# Designing a minibinder for a bacterial RNA polymerase alpha domain protein

The target is a bacterial protein containing an RNA polymerase alpha subunit C-terminal domain, and the sequence here may cover just one domain.

Target sequence: MNSAKEHILSGSSFKTVISPGIRKALVEFWGSEKIVEQPEILADLGPDSISRINRIGRKSLQQIALALDSFGYIDSSHLWLLKRNNGKN

Starting binder, 89 residues: SIRDYYSEEELEEIARRIERILERVAERWLREDGEEAAFRRATRGLSRRERRRAYYRFLLSNAFALKELAAELGLEPVDVYWILKLLLQ

Here is the predicted structure of the unmutated complex.
């Protein structure tokens, strides 16, 4: 969308927009830079699963959601953050 | 595309290996995630094939189970993610 066009023109990507600490935590967990190079995976995994990753707390999750939103991988960071995959108690 | 990296024969063998692993460990992964009761309720009355597809959807939304499955297969988690997406098509 417009946000994705703006990022392309500026040379930014999901990988470059998230903080180095978040990138390091995701890559250390996943074992590959591909997790930040293909962020649609994070969009599908959802907030419950990602928030359980070491060093990924509430603020990091919010930054991830905003970046996913700004690059068009999700429709709304706010709504994505409210998702709960599978039943919870 | 994941088909660029794996032949049809390789994909079929990986799919068979996924089924064998799930027969052994899926209930434990669901329990550890707190989803066992909800999964059993959602899959009651489903055929074996439909139940298997429900397991694939669970894996696509659980980074920890997906990572463990990838380790069992000796594959990168990103590749396993896309293989599961293909199997759900």
């Amino acid at each position: 969308m417009n946000s994705a066009k703006e990022h392309i023109l500026s040379g930014s990507s999901f990988k470059t927009v998230i903080s180095p600490g978040i990138r390091k935590a995701l890559v250390e967990f996943w074992g590959s830079e591909k997790i930040v190079e293909q962020p649609e995976i994070l969009a599908d995994l959802g907030p419950d699963s990602i928030s359980r990753i070491n060093r990924i707390g509430r603020k990091s999750l919010q930054q991830i959601a905003l970046a996913l939103d700004s690059f068009g991988y999700i429709d709304s960071s706010h709504l994505w953050l409210l998702k709960r995959n599978n039943g919870k108690n | 595309s994941i088909r660029d990296y794996y032949s049809e024969e390789e994909l079929e063998e990986i799919a068979r290996r996924i089924e064998r692993i799930l027969e052994r460990v899926a209930e434990r992964w669901l329990r550890e995630d707190g989803e066992e009761a909800a999964f059993r309720r959602a899959t009651r009355g489903l055929s074996r094939r439909e139940r298997r597809r429900a397991y694939y959807r669970f894996l696509l939304s659980n980074a920890f189970a997906l990572k463990e499955l990838a380790a069992e297969l000796g594959l990168e988690p990103v590749d396993v993610y896309w293989i599961l997406k293909l199997l759900l098509q």

The target's site is mostly helical, with hydrophobic F29, W30, I41 and L45, charged K34, E40, D44, D48 and R52, and polar S49. Loops contribute S32, Q38, I53, N85 and K88.

All structures and binding effects here are model predictions, and experiments might disagree. Each variant mutates the binder and is compared with the template, the best design so far.

## 1. A63E

Q: Should A63E be avoided?

A: Yes, predicted binding drops sharply. In binder helix 4, A63 rests against target F29 and L45, with a backbone hydrogen bond to S49. With glutamate, the complex cannot be modelled reliably. A larger, charged group probably fits this hydrophobic spot poorly.

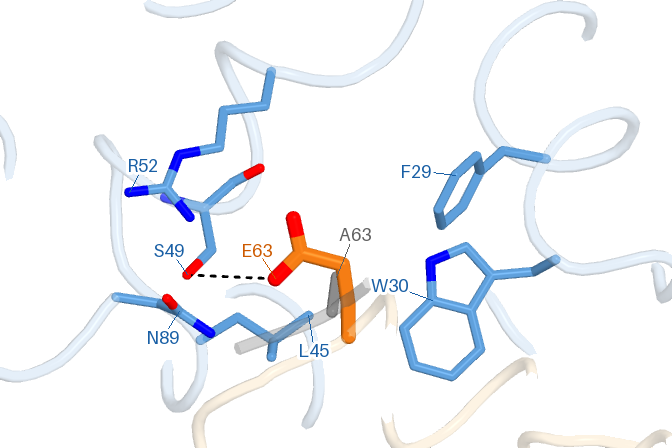
A63E near target F29, L45 and S49, with the old side chain gray, the new one orange and target residues blue. In every panel, a dashed line is a polar contact in that particular model; the text counts only contacts that most of the models share.

## 2. E76P

Q: Can I order E76P without worrying about losing binding?

A: Yes, predicted binding holds steady. The binder's loop residue E76 forms a salt bridge with target K34, whereas proline makes no lasting contact. That bridge appears dispensable, but without a gain the template stays.

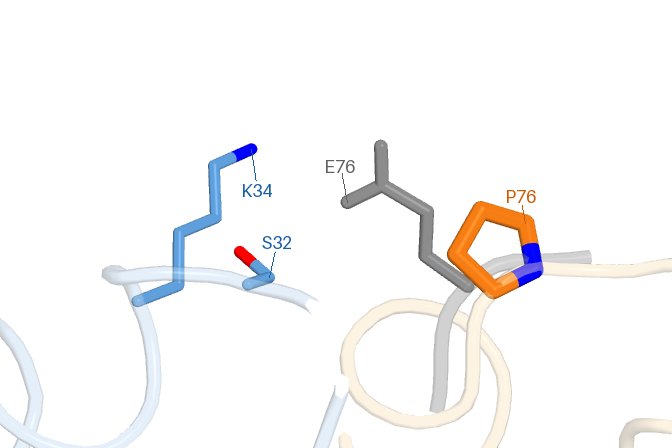
E76P beside target S32 and K34.

## 3. A63M

Q: Would A63M hurt how this binder sticks to the target?

A: Yes, it is predicted to hurt badly. Methionine reaches beyond target F29 and L45 to W30, S49 and I53, but loses alanine's backbone hydrogen bond. Binder S61, D79 and W82 gain contacts, while F64 loses target I53. The extra bulk may disturb how helix 4 sits, even though it is hydrophobic.

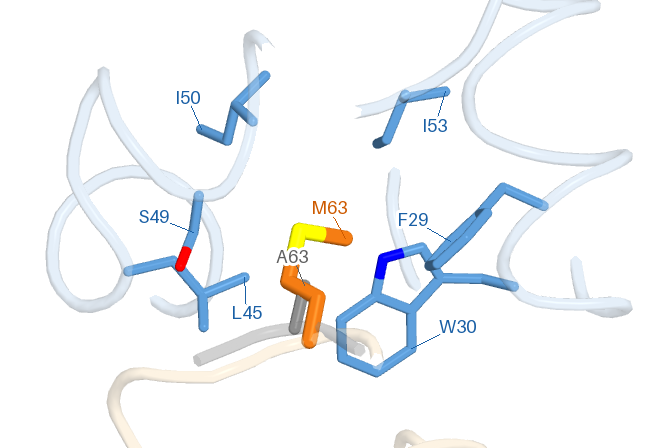
A63M among target F29, W30, L45, S49 and I53.

## 4. D33T+E36A

Q: What does D33T+E36A do to the strength of the complex?

A: It strengthens the modelled complex and becomes the template. In binder helix 1, D33 gives up a salt bridge with target R52 for a threonine that only grazes R52 and N85. Position 36, in helix 2, makes no stable contact before or after. Binder F64 now also touches target S49. Removing two negative charges might suit the site's acidic residues, but neither mutation can be credited alone.

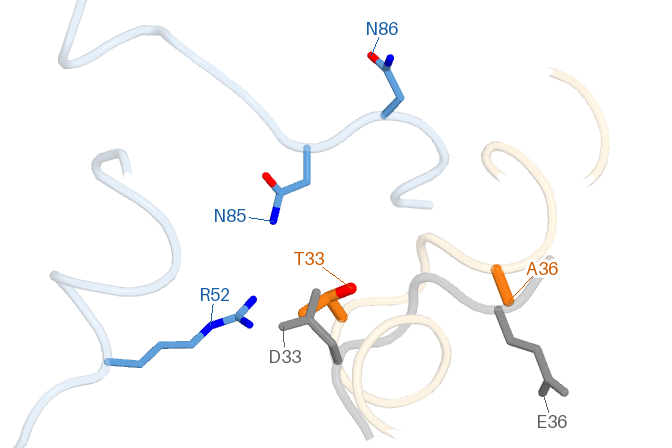
D33T+E36A with target R52, N85 and N86.

## 5. A63V

Q: Should A63V be avoided?

A: Yes, expected binding falls steeply. Valine keeps alanine's contacts and hydrogen bond, and adds packing against target W30 and S49. Binder W82 gains target I41, but F64 loses both S49 and I53. As with methionine, a bigger residue at 63 seems to crowd its neighbor away from the target.

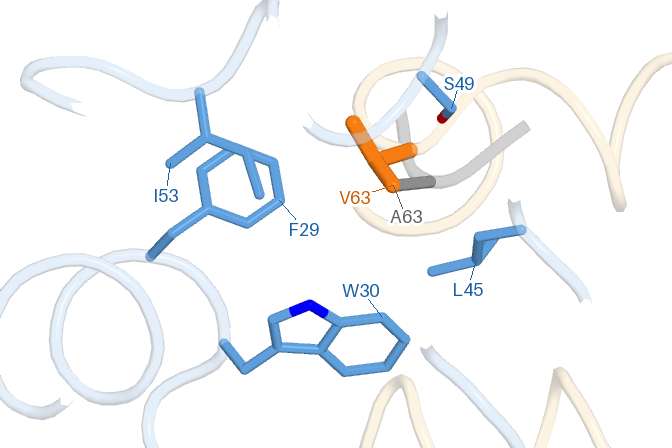
A63V among target F29, W30, L45, S49 and I53.

## 6. L60T

Q: Can I order L60T without worrying about losing binding?

A: Yes, binding is predicted to improve, and L60T joins the template. In binder helix 3, leucine and threonine alike only brush target D44 and L45. Binder W82 gains packing against target I41, but it does so with A63M and A63V too, so the contacts leave this improvement unexplained.

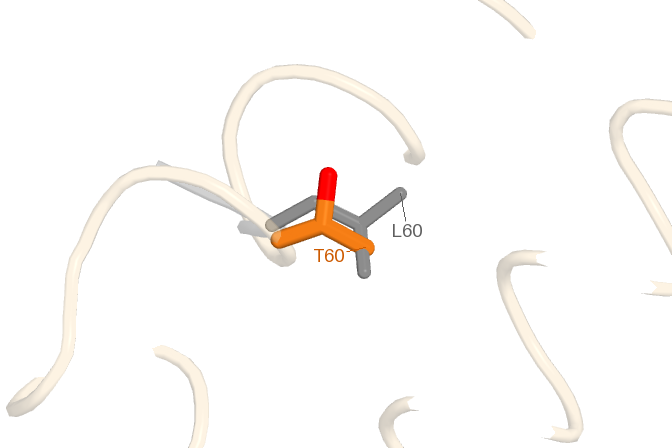
L60T, with no target residue close enough to draw.

## 7. R40A

Q: Would R40A hurt how this binder sticks to the target?

A: No, the prediction shows no real effect. Neither arginine nor alanine at this position in binder helix 2 holds a contact with the target, so the charge seems unnecessary. The template is unchanged.

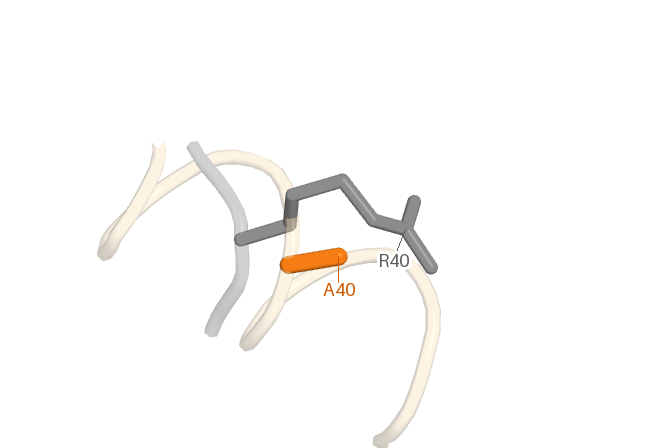
R40A, with no target residue within drawing range.

## 8. F64R+V78R

Q: What does F64R+V78R do to the strength of the complex?

A: It greatly weakens predicted binding. In the template, F64 of helix 4 lies against target F29, S49, R52 and I53, while V78 of helix 5 meets W30, K34 and I41. With both arginines, no dependable binding arrangement emerges. Each puts a positive charge near hydrophobic surface and a positive target residue, so either or both could be responsible.

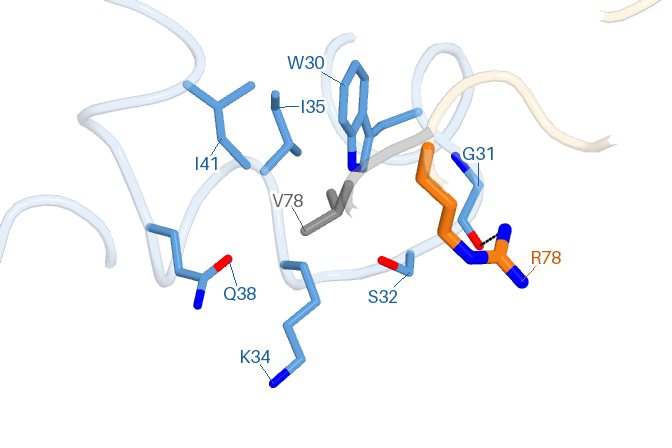
The V78R mutation near target W30, K34 and I41.

## 9. V78T

Q: Should V78T be avoided?

A: No, it boosts predicted binding and is carried forward. Threonine is close to valine in shape but swaps a methyl for a hydroxyl. It still touches target K34 and now hydrogen-bonds to W30. That bond plausibly outweighs the losses: binder residues 78 and 82 stop packing against target I41, and binder D79 loses a salt bridge with K34.

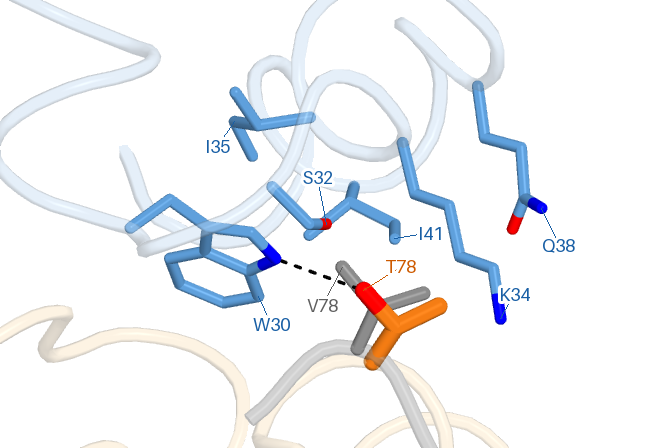
V78T near target W30, K34 and I41.

## 10. F64Y

Q: Can I order F64Y without worrying about losing binding?

A: No, binding is expected to drop. Tyrosine keeps phenylalanine's contacts with target F29 and R52 and adds a hydrogen bond to the R52 backbone, but loses S49 and I53. Accommodating the hydroxyl may shift the ring, costing more in packing than the bond returns.

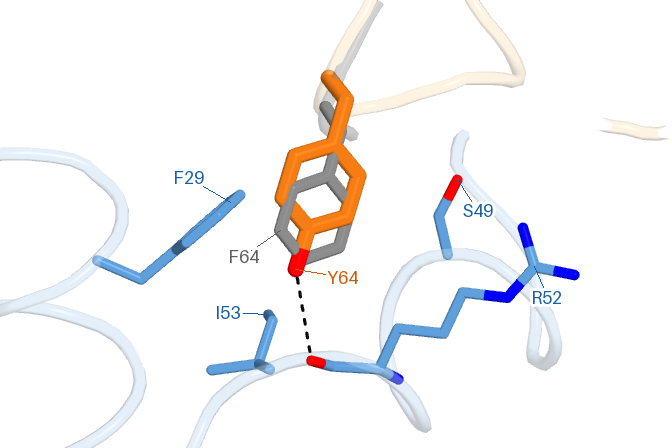
F64Y against target F29, S49, R52 and I53.

## 11. L66V

Q: Would L66V hurt how this binder sticks to the target?

A: No, predicted binding is about the same. In binder helix 4, valine touches target W30 just as leucine does, so a shorter hydrophobic group seems sufficient. Binder S61 gains a hydrogen bond to the target's D44 backbone, K67 reaches W30 and W82 regains I41, all without clear benefit. The template keeps leucine.

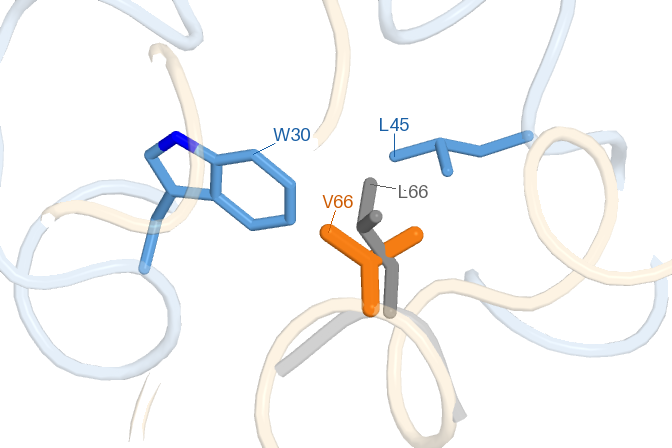
L66V beside target W30 and L45.

## 12. D79L

Q: What does D79L do to the strength of the complex?

A: Nothing notable in the prediction. In the current template, D79 of helix 5 has no persistent target contact, and leucine finds none either. With little apparently at stake, aspartate stays.

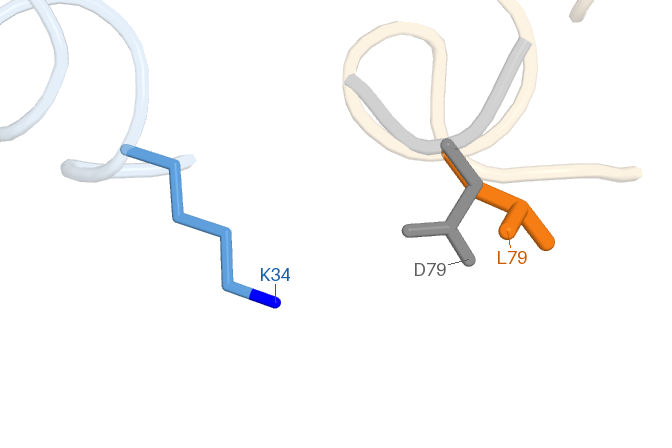
D79L near target K34.

## 13. S61D

Q: Should S61D be avoided?

A: Yes, modelled binding drops. In binder helix 3, both serine and aspartate only skim target D44, L45 and S49, but with aspartate binder F64 loses its S49 contact. Repulsion between the new negative charge and target D44 is a plausible cause.

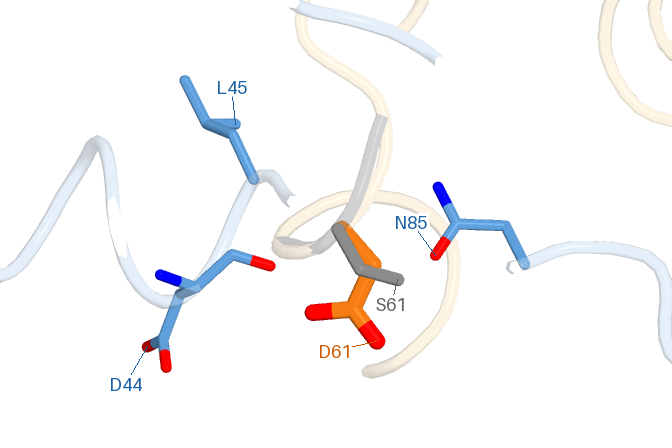
S61D near target D44, L45 and N85.

## 14. E35Y

Q: Can I order E35Y without worrying about losing binding?

A: Yes, predicted binding holds, though the template stays. In binder helix 2, E35 now sits near the like charge of target D48. Tyrosine instead hydrogen-bonds to D48 and lies against N85, G87 and K88. Those residues are near the target chain's end, where flexibility may make contacts worth little.

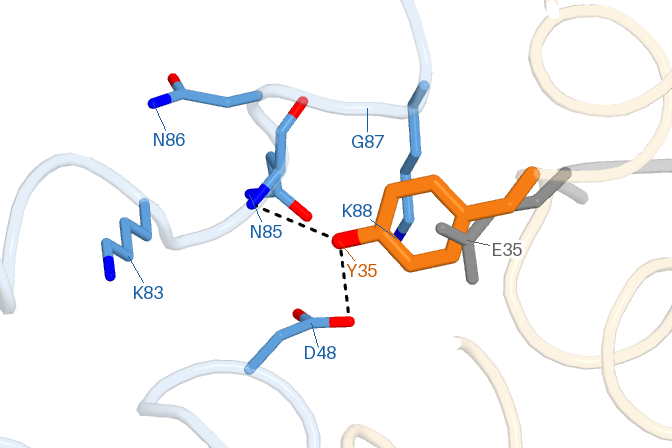
E35Y with target D48, N85, G87 and K88.

## 15. E35R

Q: Would E35R hurt how this binder sticks to the target?

A: No, little change is expected. Arginine turns the like-charge pairing with target D48 into a salt bridge, hydrogen-bonds to the N86 backbone and touches G87 and K88. Since glutamate, tyrosine and arginine fare alike, this position seems peripheral. The template keeps E35.

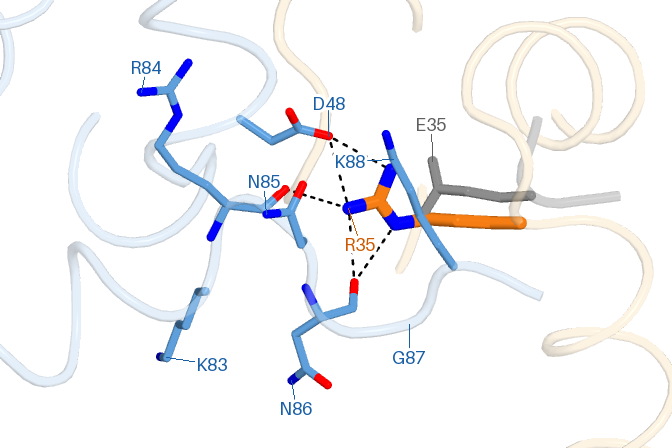
E35R with target D48, N86, G87 and K88.

## 16. Y81H

Q: What does Y81H do to the strength of the complex?

A: Predicted strength hardly moves, so tyrosine stays. In binder helix 5, histidine reproduces its packing against target I41 and D44 and its hydrogen bond to D44. Binder T78 and W82 also pick up I41. Either ring seems adequate, probably because both offer a flat face and a hydrogen-bond donor.

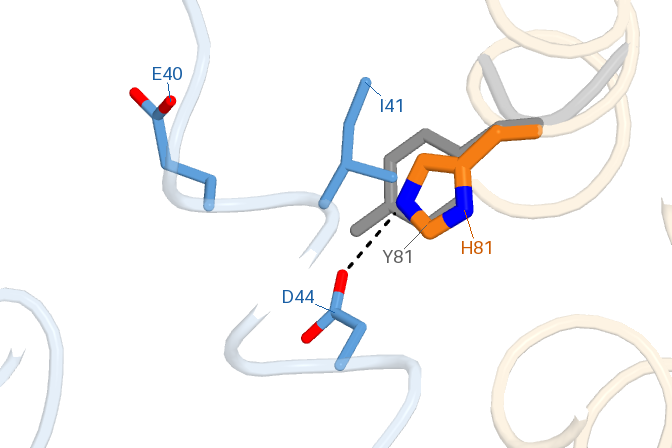
Y81H near target E40, I41 and D44.

## The final design

The best design overall carries D33T+E36A+L60T+V78T. It is predicted to bind far better than the starting binder, with a confidently modelled interface.

Final sequence: SIRDYYSEEELEEIARRIERILERVAERWLRETGEAAAFRRATRGLSRRERRRAYYRFLTSNAFALKELAAELGLEPTDVYWILKLLLQ

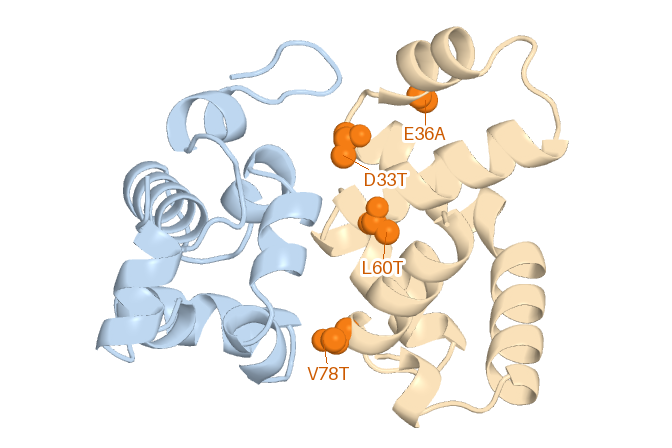
The final complex, with the target pale blue, the binder pale orange and side chains that differ from the start as orange spheres.

## What this target wants

Binder helices 4 and 5 carry the predicted interface. In helix 4, the predictions favor a small alanine at 63 against target F29 and L45, and phenylalanine at 64 spanning F29, S49, R52 and I53. Leucine or valine at 66 serves against target W30.

In helix 5, they favor threonine at 78, hydrogen-bonded to target W30, and accept tyrosine or histidine at 81 facing I41 and D44. Binder K67 meets target F29, P77 meets W30, W82 meets Q38 and E40, and K85 pairs with D44, though none of these four is tested by mutation.

At the edges, the predictions favor L60T and the pair D33T+E36A, while binder positions 35, 40, 76 and 79 tolerate the changes tried. They disfavor larger residues at 63, tyrosine at 64, arginines at 64 and 78 together, and aspartate at 61. A close fit around target F29 and W30 appears to matter more than extra salt bridges at the rim.